Designing a minibinder against an EscE/YscE/SsaE family co-chaperone

The surface covered by the binder is helical, with leucines and methionines bordered by histidines and charged side chains. It belongs to an EscE/YscE/SsaE family type III secretion needle protein co-chaperone from Paraburkholderia. All structures and binding effects described here are computed, and none is measured.

Target sequence: MDLEQQLGNLRLADEHIARGRRLIEHQLQTVHKLKLKGDDADSAITLLQEMRVSLEAMMEHRAVIEETIAMIRIGKR

Starting binder, 93 residues: DKERYQRILRRVVRLLIKLHEFEELGDEVDEEAVEKIEEEIAEVAEEVEELLDAKEMKEELLEAAEKGDVRELYKVLLEIIERVQEEMEKEAN

Predicted complex (target, then binder):
């Protein structure tokens, strides 16, 4: 896999992470609104936790892409 | 429809997590696990069309799954989450 392709993959990973962060921020506001209304927020909190796990996975994927780029630049790939 | 919206959000987020696990395993993912994920994607795609009246999102999701395009799958699944969050806000009077 060449360097230009991996740089494109890194850009896509950054876009996914940025979108994931915005979705998490939105879900956090949903949880806050439910608590202010006195509604049950347990289901929304569980979803928020799962969304954070998904974001961590996206960041792990990004780290692998960065590692691959570094190896290409020093000639090991 | 709040319950249906919440259920589809959980299914989509769990799909994102499972897709990451598949990327880590690469060729070591067994065939049965792949079939189960493909079935879940198909079920989510049907529910997306029915619940959101979003035929284009269904088609994008199924097309990405058929091609094995994990990057496109992530993109479409994130769009589904965003759209469902928007619909839930409209129904929260």
């Amino acid at each position: 896999m060449d360097l230009e392709q991996q740089l494109g993959n890194l850009r896509l990973a950054d876009e996914h992470i940025a979108r994931g962060r915005r979705l998490i921020e939105h879900q956090l506001q949903t949880v806050h609104k439910l608590k202010l209304k006195g509604d049950d927020a347990d289901s929304a909190i569980t979803l928020l936790q799962e969304m954070r796990v998904s974001l961590e996975a996206m960041m792990e994927h990004r780290a692998v892409i960065e590692e691959t780029i570094a190896m290409i630049r020093i000639g090991k790939r | 429809d709040k319950e249906r919206y919440q259920r589809i959000l959980r299914r989509v987020v769990r799909l994102l997590i499972k897709l990451h696990e598949f990327e880590e395993l690469g060729d070591e993912v067994d065939e049965e696990a792949v079939e189960k994920i493909e079935e879940e994607i198909a079920e989510v795609a049907e529910e997306v069309e029915e619940l959101l009246d979003a035929k284009e999102m269904k088609e994008e999701l199924l097309e990405a799954a058929e091609k094995g395009d994990v990057r496109e799958l992530y993109k479409v699944l994130l769009e589904i989450i965003e759209r469902v969050q928007e619909e839930m806000e409209k129904e929260a009077n």

The binder's helix 1 lies along the target from Leu47 to Glu60, while its helix 4 meets the target's His16, Arg19, Leu23, His26, Met58 and His61. Each variant carries one binder mutation and is compared with the incumbent, the best design so far.

1. Does Glu89Asp improve binding to the target? Prediction: yes. Glu89, near the end of helix 4, hydrogen-bonds to the target's His26. Aspartate keeps that bond and also rests against the histidine, so the shorter acid may fit more snugly. This variant becomes the incumbent.

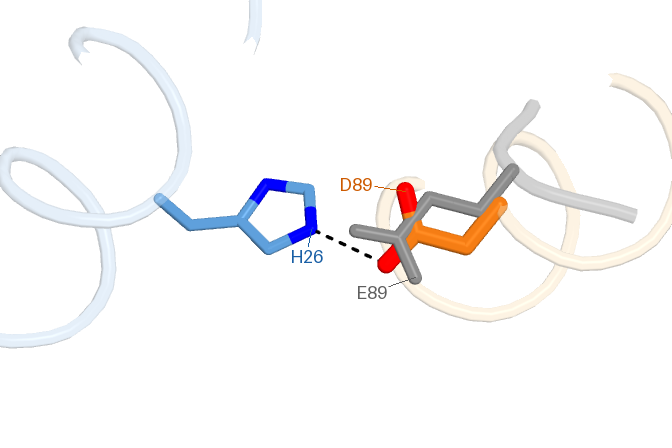
Glu89Asp beside the target's His26, with the old side chain in gray, the new one in orange and target residues in blue. Throughout, dashed lines are the polar contacts of just the one model drawn; a bond that most other predictions lack is treated as absent in the text.

2. With Lys75Thr, does the binder become less sticky toward the target? Prediction: no, it becomes much stickier. Lys75, on helix 4, only grazes the target's His16, whereas threonine hydrogen-bonds to it. Elsewhere, binder Glu82 gains a salt bridge to target Arg22, and binder Leu78 slips off target Leu23. A compact polar group probably suits this spot better than a long, flexible cation. The mutation is carried forward.

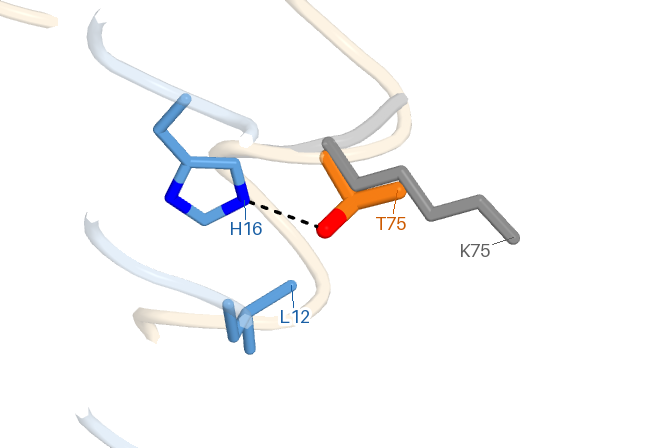
Lys75Thr with the target's Leu12 and His16.

3. Does Gln85Glu reduce binding? Prediction: yes, it reduces it. Gln85, on helix 4, touches the target's Leu23 and His26, hydrogen-bonding to the backbone of the first and to the second. Glutamate retains only the packing on His26. A likely reason is that a carboxylate cannot donate a hydrogen bond to a backbone carbonyl as an amide can. Gln85 stays.

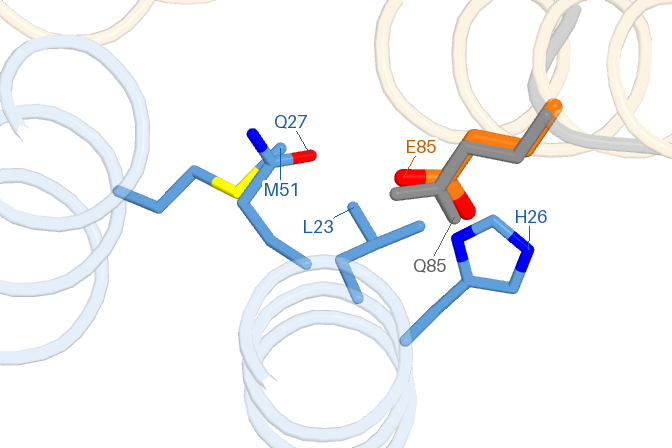
Gln85Glu with the target's Leu23, His26, Gln27 and Met51.

4. Is the Thr75Asn variant worse at binding than the incumbent? Prediction: yes, far worse. Asparagine still hydrogen-bonds to the target's His16, and a backbone hydrogen bond with target Arg19 appears. These contacts do not explain the loss, but they suggest that bonding to His16 is not enough and that threonine's shape may matter too. Thr75 stays.

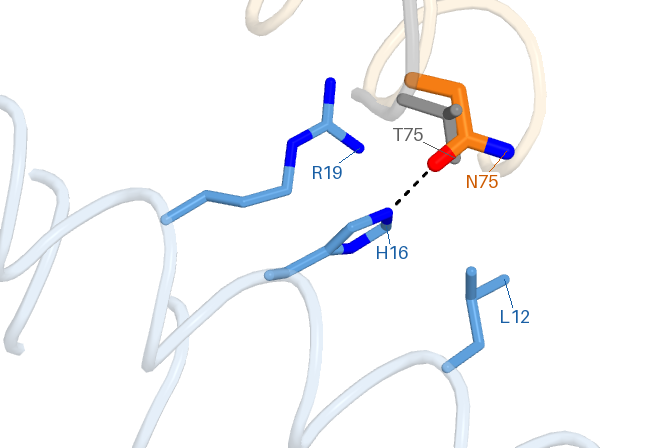
Thr75Asn with the target's Leu12, His16 and Arg19.

5. What is the net effect of Glu79Asp on binding? Prediction: essentially none. On helix 4, Glu79 hardly reaches the target's Arg19, while aspartate forms a salt bridge with it. Binder Glu82 meanwhile loses its bridge to target Arg22, so one ion pair may simply replace another. The incumbent stands.

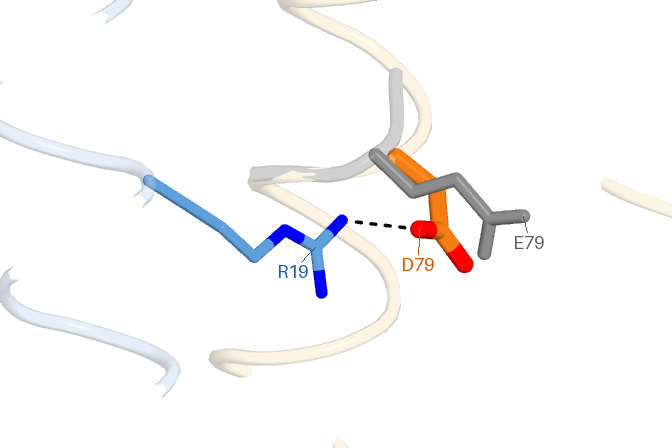
Glu79Asp with the target's Arg19.

6. Does Leu9Lys improve binding? Prediction: no, it is roughly neutral. Leu9, on helix 1, lies against the target's Leu47. Lysine preserves that contact, presumably through its hydrocarbon stem, and hydrogen-bonds to target Gln27. Possibly offsetting this, helix 4 loses the packing of Leu78 on target Arg19, the bridge from Glu82 to target Arg22 and Gln85's bond to the target backbone. Leu9 is retained.

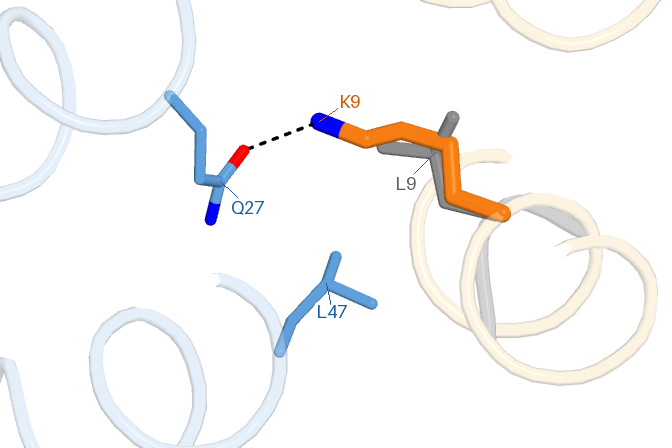
Leu9Lys with the target's Gln27 and Leu47.

7. Does Val13Tyr make the binder less sticky? Prediction: yes, less sticky. Val13, on helix 1, nestles against the target's Leu47, Glu50 and Met51. Tyrosine trades Glu50 for Ser54, and binder Ile17 also leaves Glu50. On helix 4, Leu78 and Glu82 lose their respective contacts with target Arg19 and Arg22. The ring is probably too bulky for a space that valine fills, and Val13 stays.

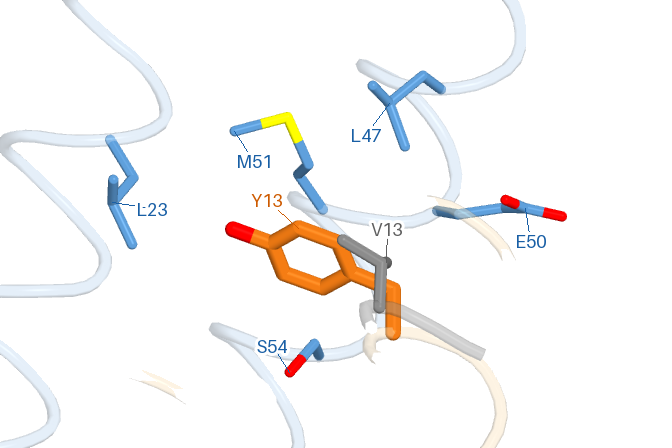
Val13Tyr with the target's Leu23, Leu47, Glu50, Met51 and Ser54.

8. Does Leu78Phe reduce binding? Prediction: yes, sharply. Leu78, on helix 4, sits among the target's His16, Arg19 and Met58, and phenylalanine adds Leu23. Binder Arg10 and His20 also gain contacts, with target Glu50 and Met58 respectively. However, binder Thr75 loses its bond to His16, Tyr74 leaves Met58, and Arg71 stops packing on target His61. The larger ring seems to displace its neighbors. The mutation is dropped.

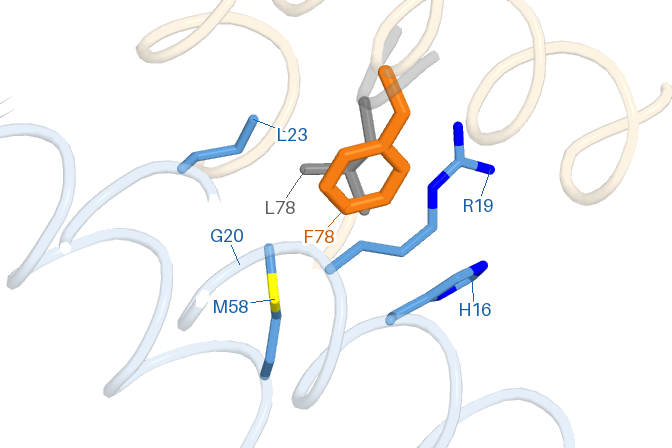
Leu78Phe with the target's His16, Arg19, Gly20, Leu23 and Met58.

9. Is the Leu9Gln variant a worse binder than the incumbent? Prediction: no, it is about equivalent. Glutamine leans on the target's Leu47 as leucine does, although the bridge from binder Glu82 to target Arg22 disappears. Together with the lysine variant, this suggests that position 9 accepts polar side chains long enough to cover Leu47. The incumbent is unchanged.

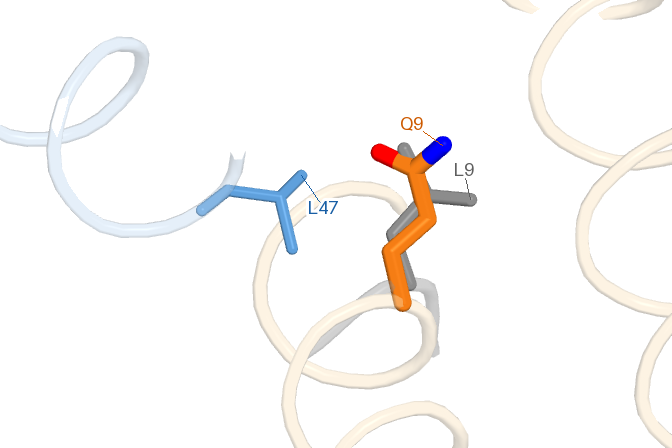
Leu9Gln with the target's Leu47.

10. What is the net effect of Arg10Gln? Prediction: a gain in binding. Both side chains merely brush the target's Leu47 from helix 1. Binder Leu78 regains target Leu23, while Gln85 stops packing on that leucine and Glu82 loses its bridge to target Arg22. The contacts offer no clear explanation, though that bridge is apparently dispensable. This variant becomes the incumbent.

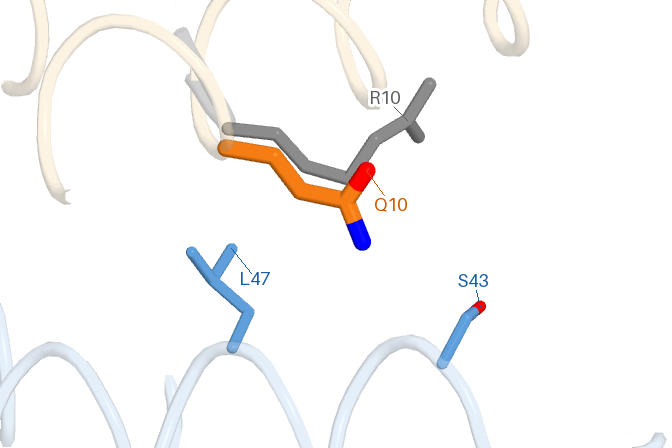
Arg10Gln with the target's Ser43 and Leu47.

11. Does His20Asn improve binding? Prediction: no, it makes binding worse. His20, on helix 1, covers the target's Ala57 and hydrogen-bonds to its Glu60. Asparagine keeps only the Ala57 contact, probably because it is too short to reach the acid. Binder Gln85 resumes packing on target Leu23, apparently without making up the difference. His20 stays.

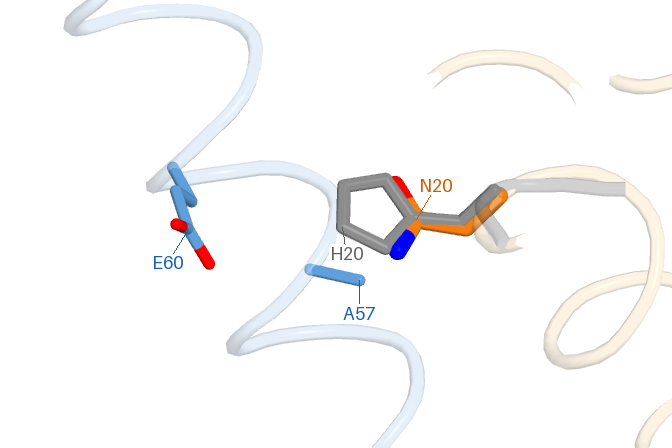
His20Asn with the target's Ala57 and Glu60.

12. With Tyr74Met, is the binder less sticky? Prediction: no, about equally sticky. Tyr74, on helix 4, touches the target's His16 and Met58, while methionine touches only His16. Binder His20 switches its hydrogen bonding from target Glu60 to Ser54, Ile17 leaves that serine, and Leu78 leaves target Leu23. The new bonds may compensate for the losses. Tyr74 is kept.

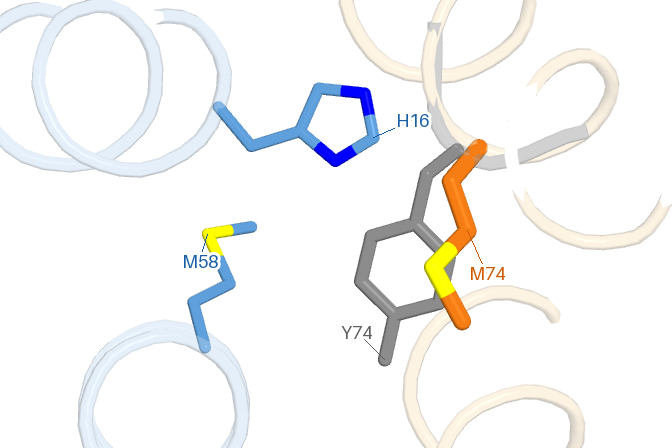
Tyr74Met with the target's His16 and Met58.

13. Does Arg71Asn reduce binding? Prediction: yes, it does. Arg71, on helix 4, lies against the target's Leu12 and His61 and hydrogen-bonds to the latter. Asparagine keeps the Leu12 contact and that bond, adding a bond to target Asn9 and a backbone bond with target His16. Binder Leu16, His20 and Glu23 gain contacts too. Yet the packing on His61 is gone, which suggests that arginine's long side chain is worth more than the additions. Arg71 stays.

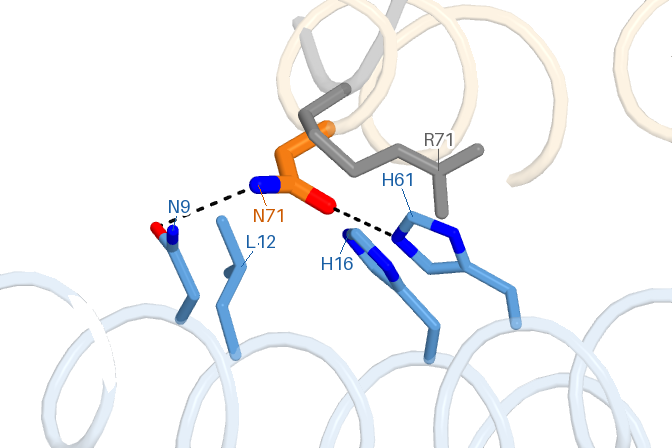
Arg71Asn with the target's Asn9, Leu12, His16 and His61.

14. Is the Glu24Ile variant worse at binding than the incumbent? Prediction: yes, much worse. Glu24, on helix 1, sits near the target's Glu60, where like charges should repel. Isoleucine removes that pairing but makes no lasting contact with the target. The contacts leave the loss unexplained, although an exposed hydrophobic residue may suit this polar edge poorly. Glu24 remains.

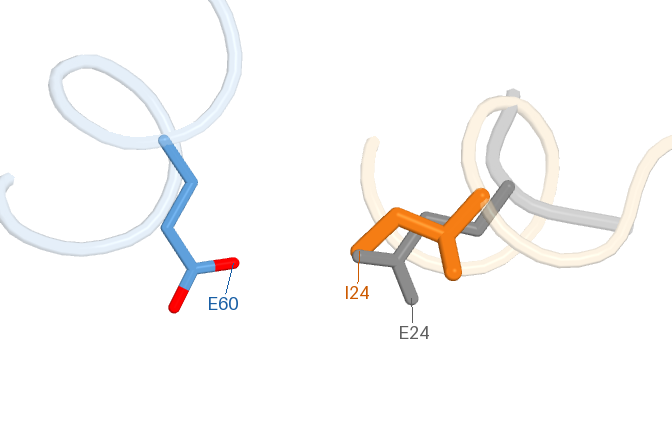
Glu24Ile with the target's Glu60.

15. What is the net effect of Gln85Ser? Prediction: a loss in binding. Glutamine bonds to the backbone of the target's Leu23 and rests on its His26, while serine scarcely reaches either. Binder Leu78 also comes off Leu23. Since serine is short and glutamate lacks a donor, this position appears to need both reach and a hydrogen-bond donor. Gln85 is kept.

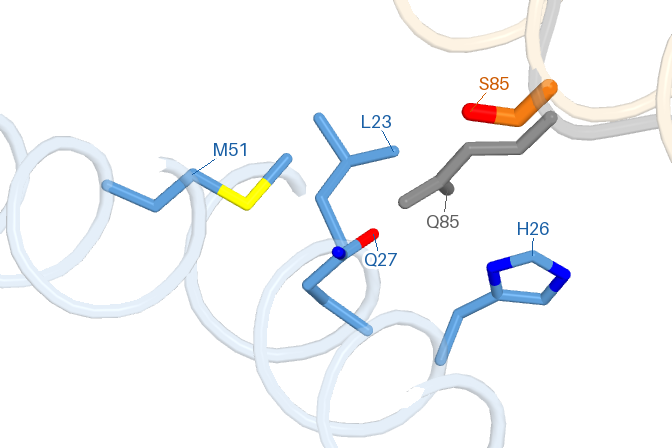
Gln85Ser with the target's Leu23, His26, Gln27 and Met51.

16. Does Leu51Ile improve binding? Prediction: no, it makes little difference. The binder's position 51 is on helix 2, where neither side chain makes sustained contact with the target. A conservative swap away from the interface plausibly leaves it undisturbed. The incumbent stands.

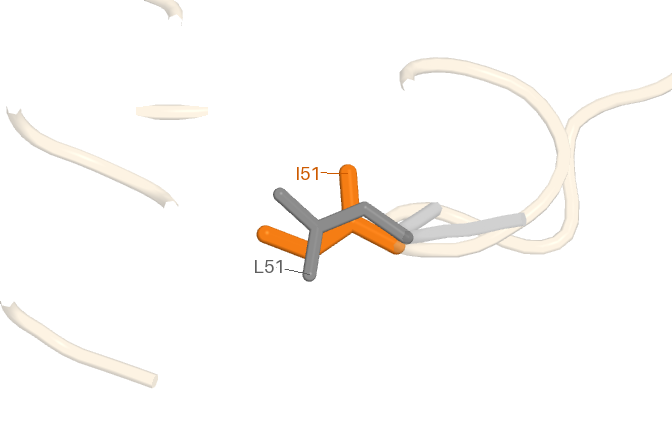
Leu51Ile, with no target residue close enough to be drawn.

17. Does Leu78Phe make the binder less sticky now that Gln10 is present? Prediction: yes, far less sticky. Both side chains touch the target's His16, Arg19, Leu23 and Met58. Binder His20 gains target Met58 but loses its bond to Glu60, and binder Glu23 engages target His61. As before, Arg71 stops packing on His61 and Tyr74 leaves Met58, which strengthens the case for crowding. Leu78 stays.

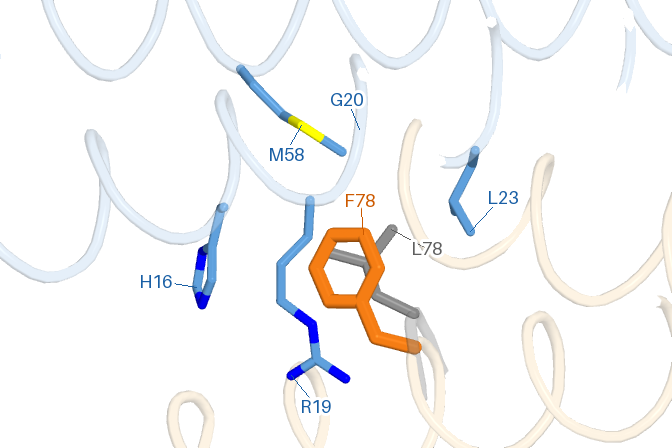
Leu78Phe in the Gln10 design, with the target's His16, Arg19, Gly20, Leu23 and Met58.

18. Does Ile81Val reduce binding? Prediction: yes, it reduces it. Both residues contact the target's Leu23 from helix 4, but with valine, binder Leu78 loses that leucine. Binder Gln85 gains it, and Glu82 adds contacts with target Arg19 and Arg22. Valine has one carbon fewer and probably covers this hydrophobic patch less fully. Ile81 is retained.

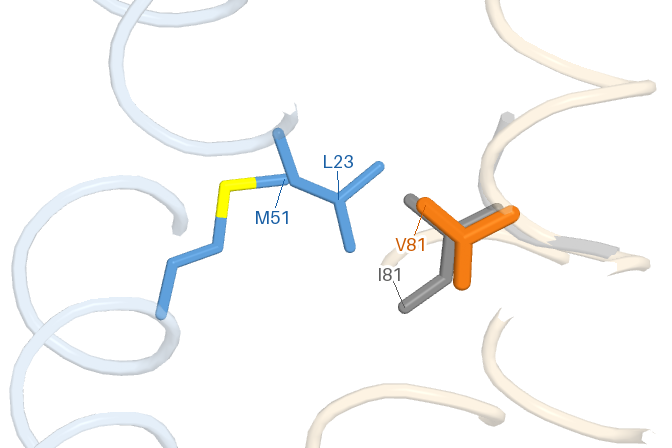
Ile81Val with the target's Leu23 and Met51.

The best design overall is variant 10, which combines Glu89Asp, Lys75Thr and Arg10Gln. It is predicted to bind far better than the starting design, and its interface is modelled with confidence.

Final binder: DKERYQRILQRVVRLLIKLHEFEELGDEVDEEAVEKIEEEIAEVAEEVEELLDAKEMKEELLEAAEKGDVRELYTVLLEIIERVQEEMDKEAN

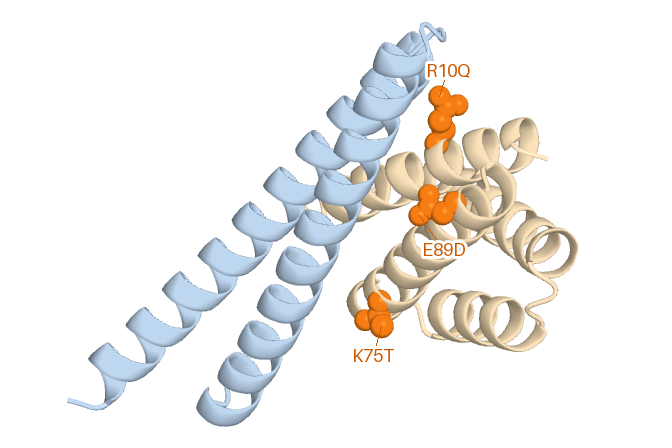
The final complex, with the target in pale blue, the binder in pale orange and the side chains that differ from the start as orange spheres.

What does this target want from a binder? The predictions favor aliphatic side chains of well-matched size at the center: binder Val13 against target Leu47 and Met51, Leu78 among target His16, Arg19, Leu23 and Met58, and Ile81 on target Leu23. Around them, they favor binder Thr75 at target His16, Arg71 along target His61, His20 near target Ala57 and Glu60, Gln85 at the backbone of target Leu23, and Asp89 at target His26. Glutamine is preferred to arginine at binder position 10. Binder Arg14 and Glu82 form salt bridges with target Glu50 and Arg19, and Ile17 covers target Val53 and Ser54, but these positions are never varied. Binder positions 9, 51, 74 and 79 tolerate the substitutions tried.

The predictions argue against aromatic rings at binder positions 13 and 78, shorter side chains at 20, 71, 81 and 85, glutamate at 85, asparagine at 75 and isoleucine at 24. They also warn against judging a mutation by its new hydrogen bonds or salt bridges alone, since several variants gain one and are still expected to bind more weakly.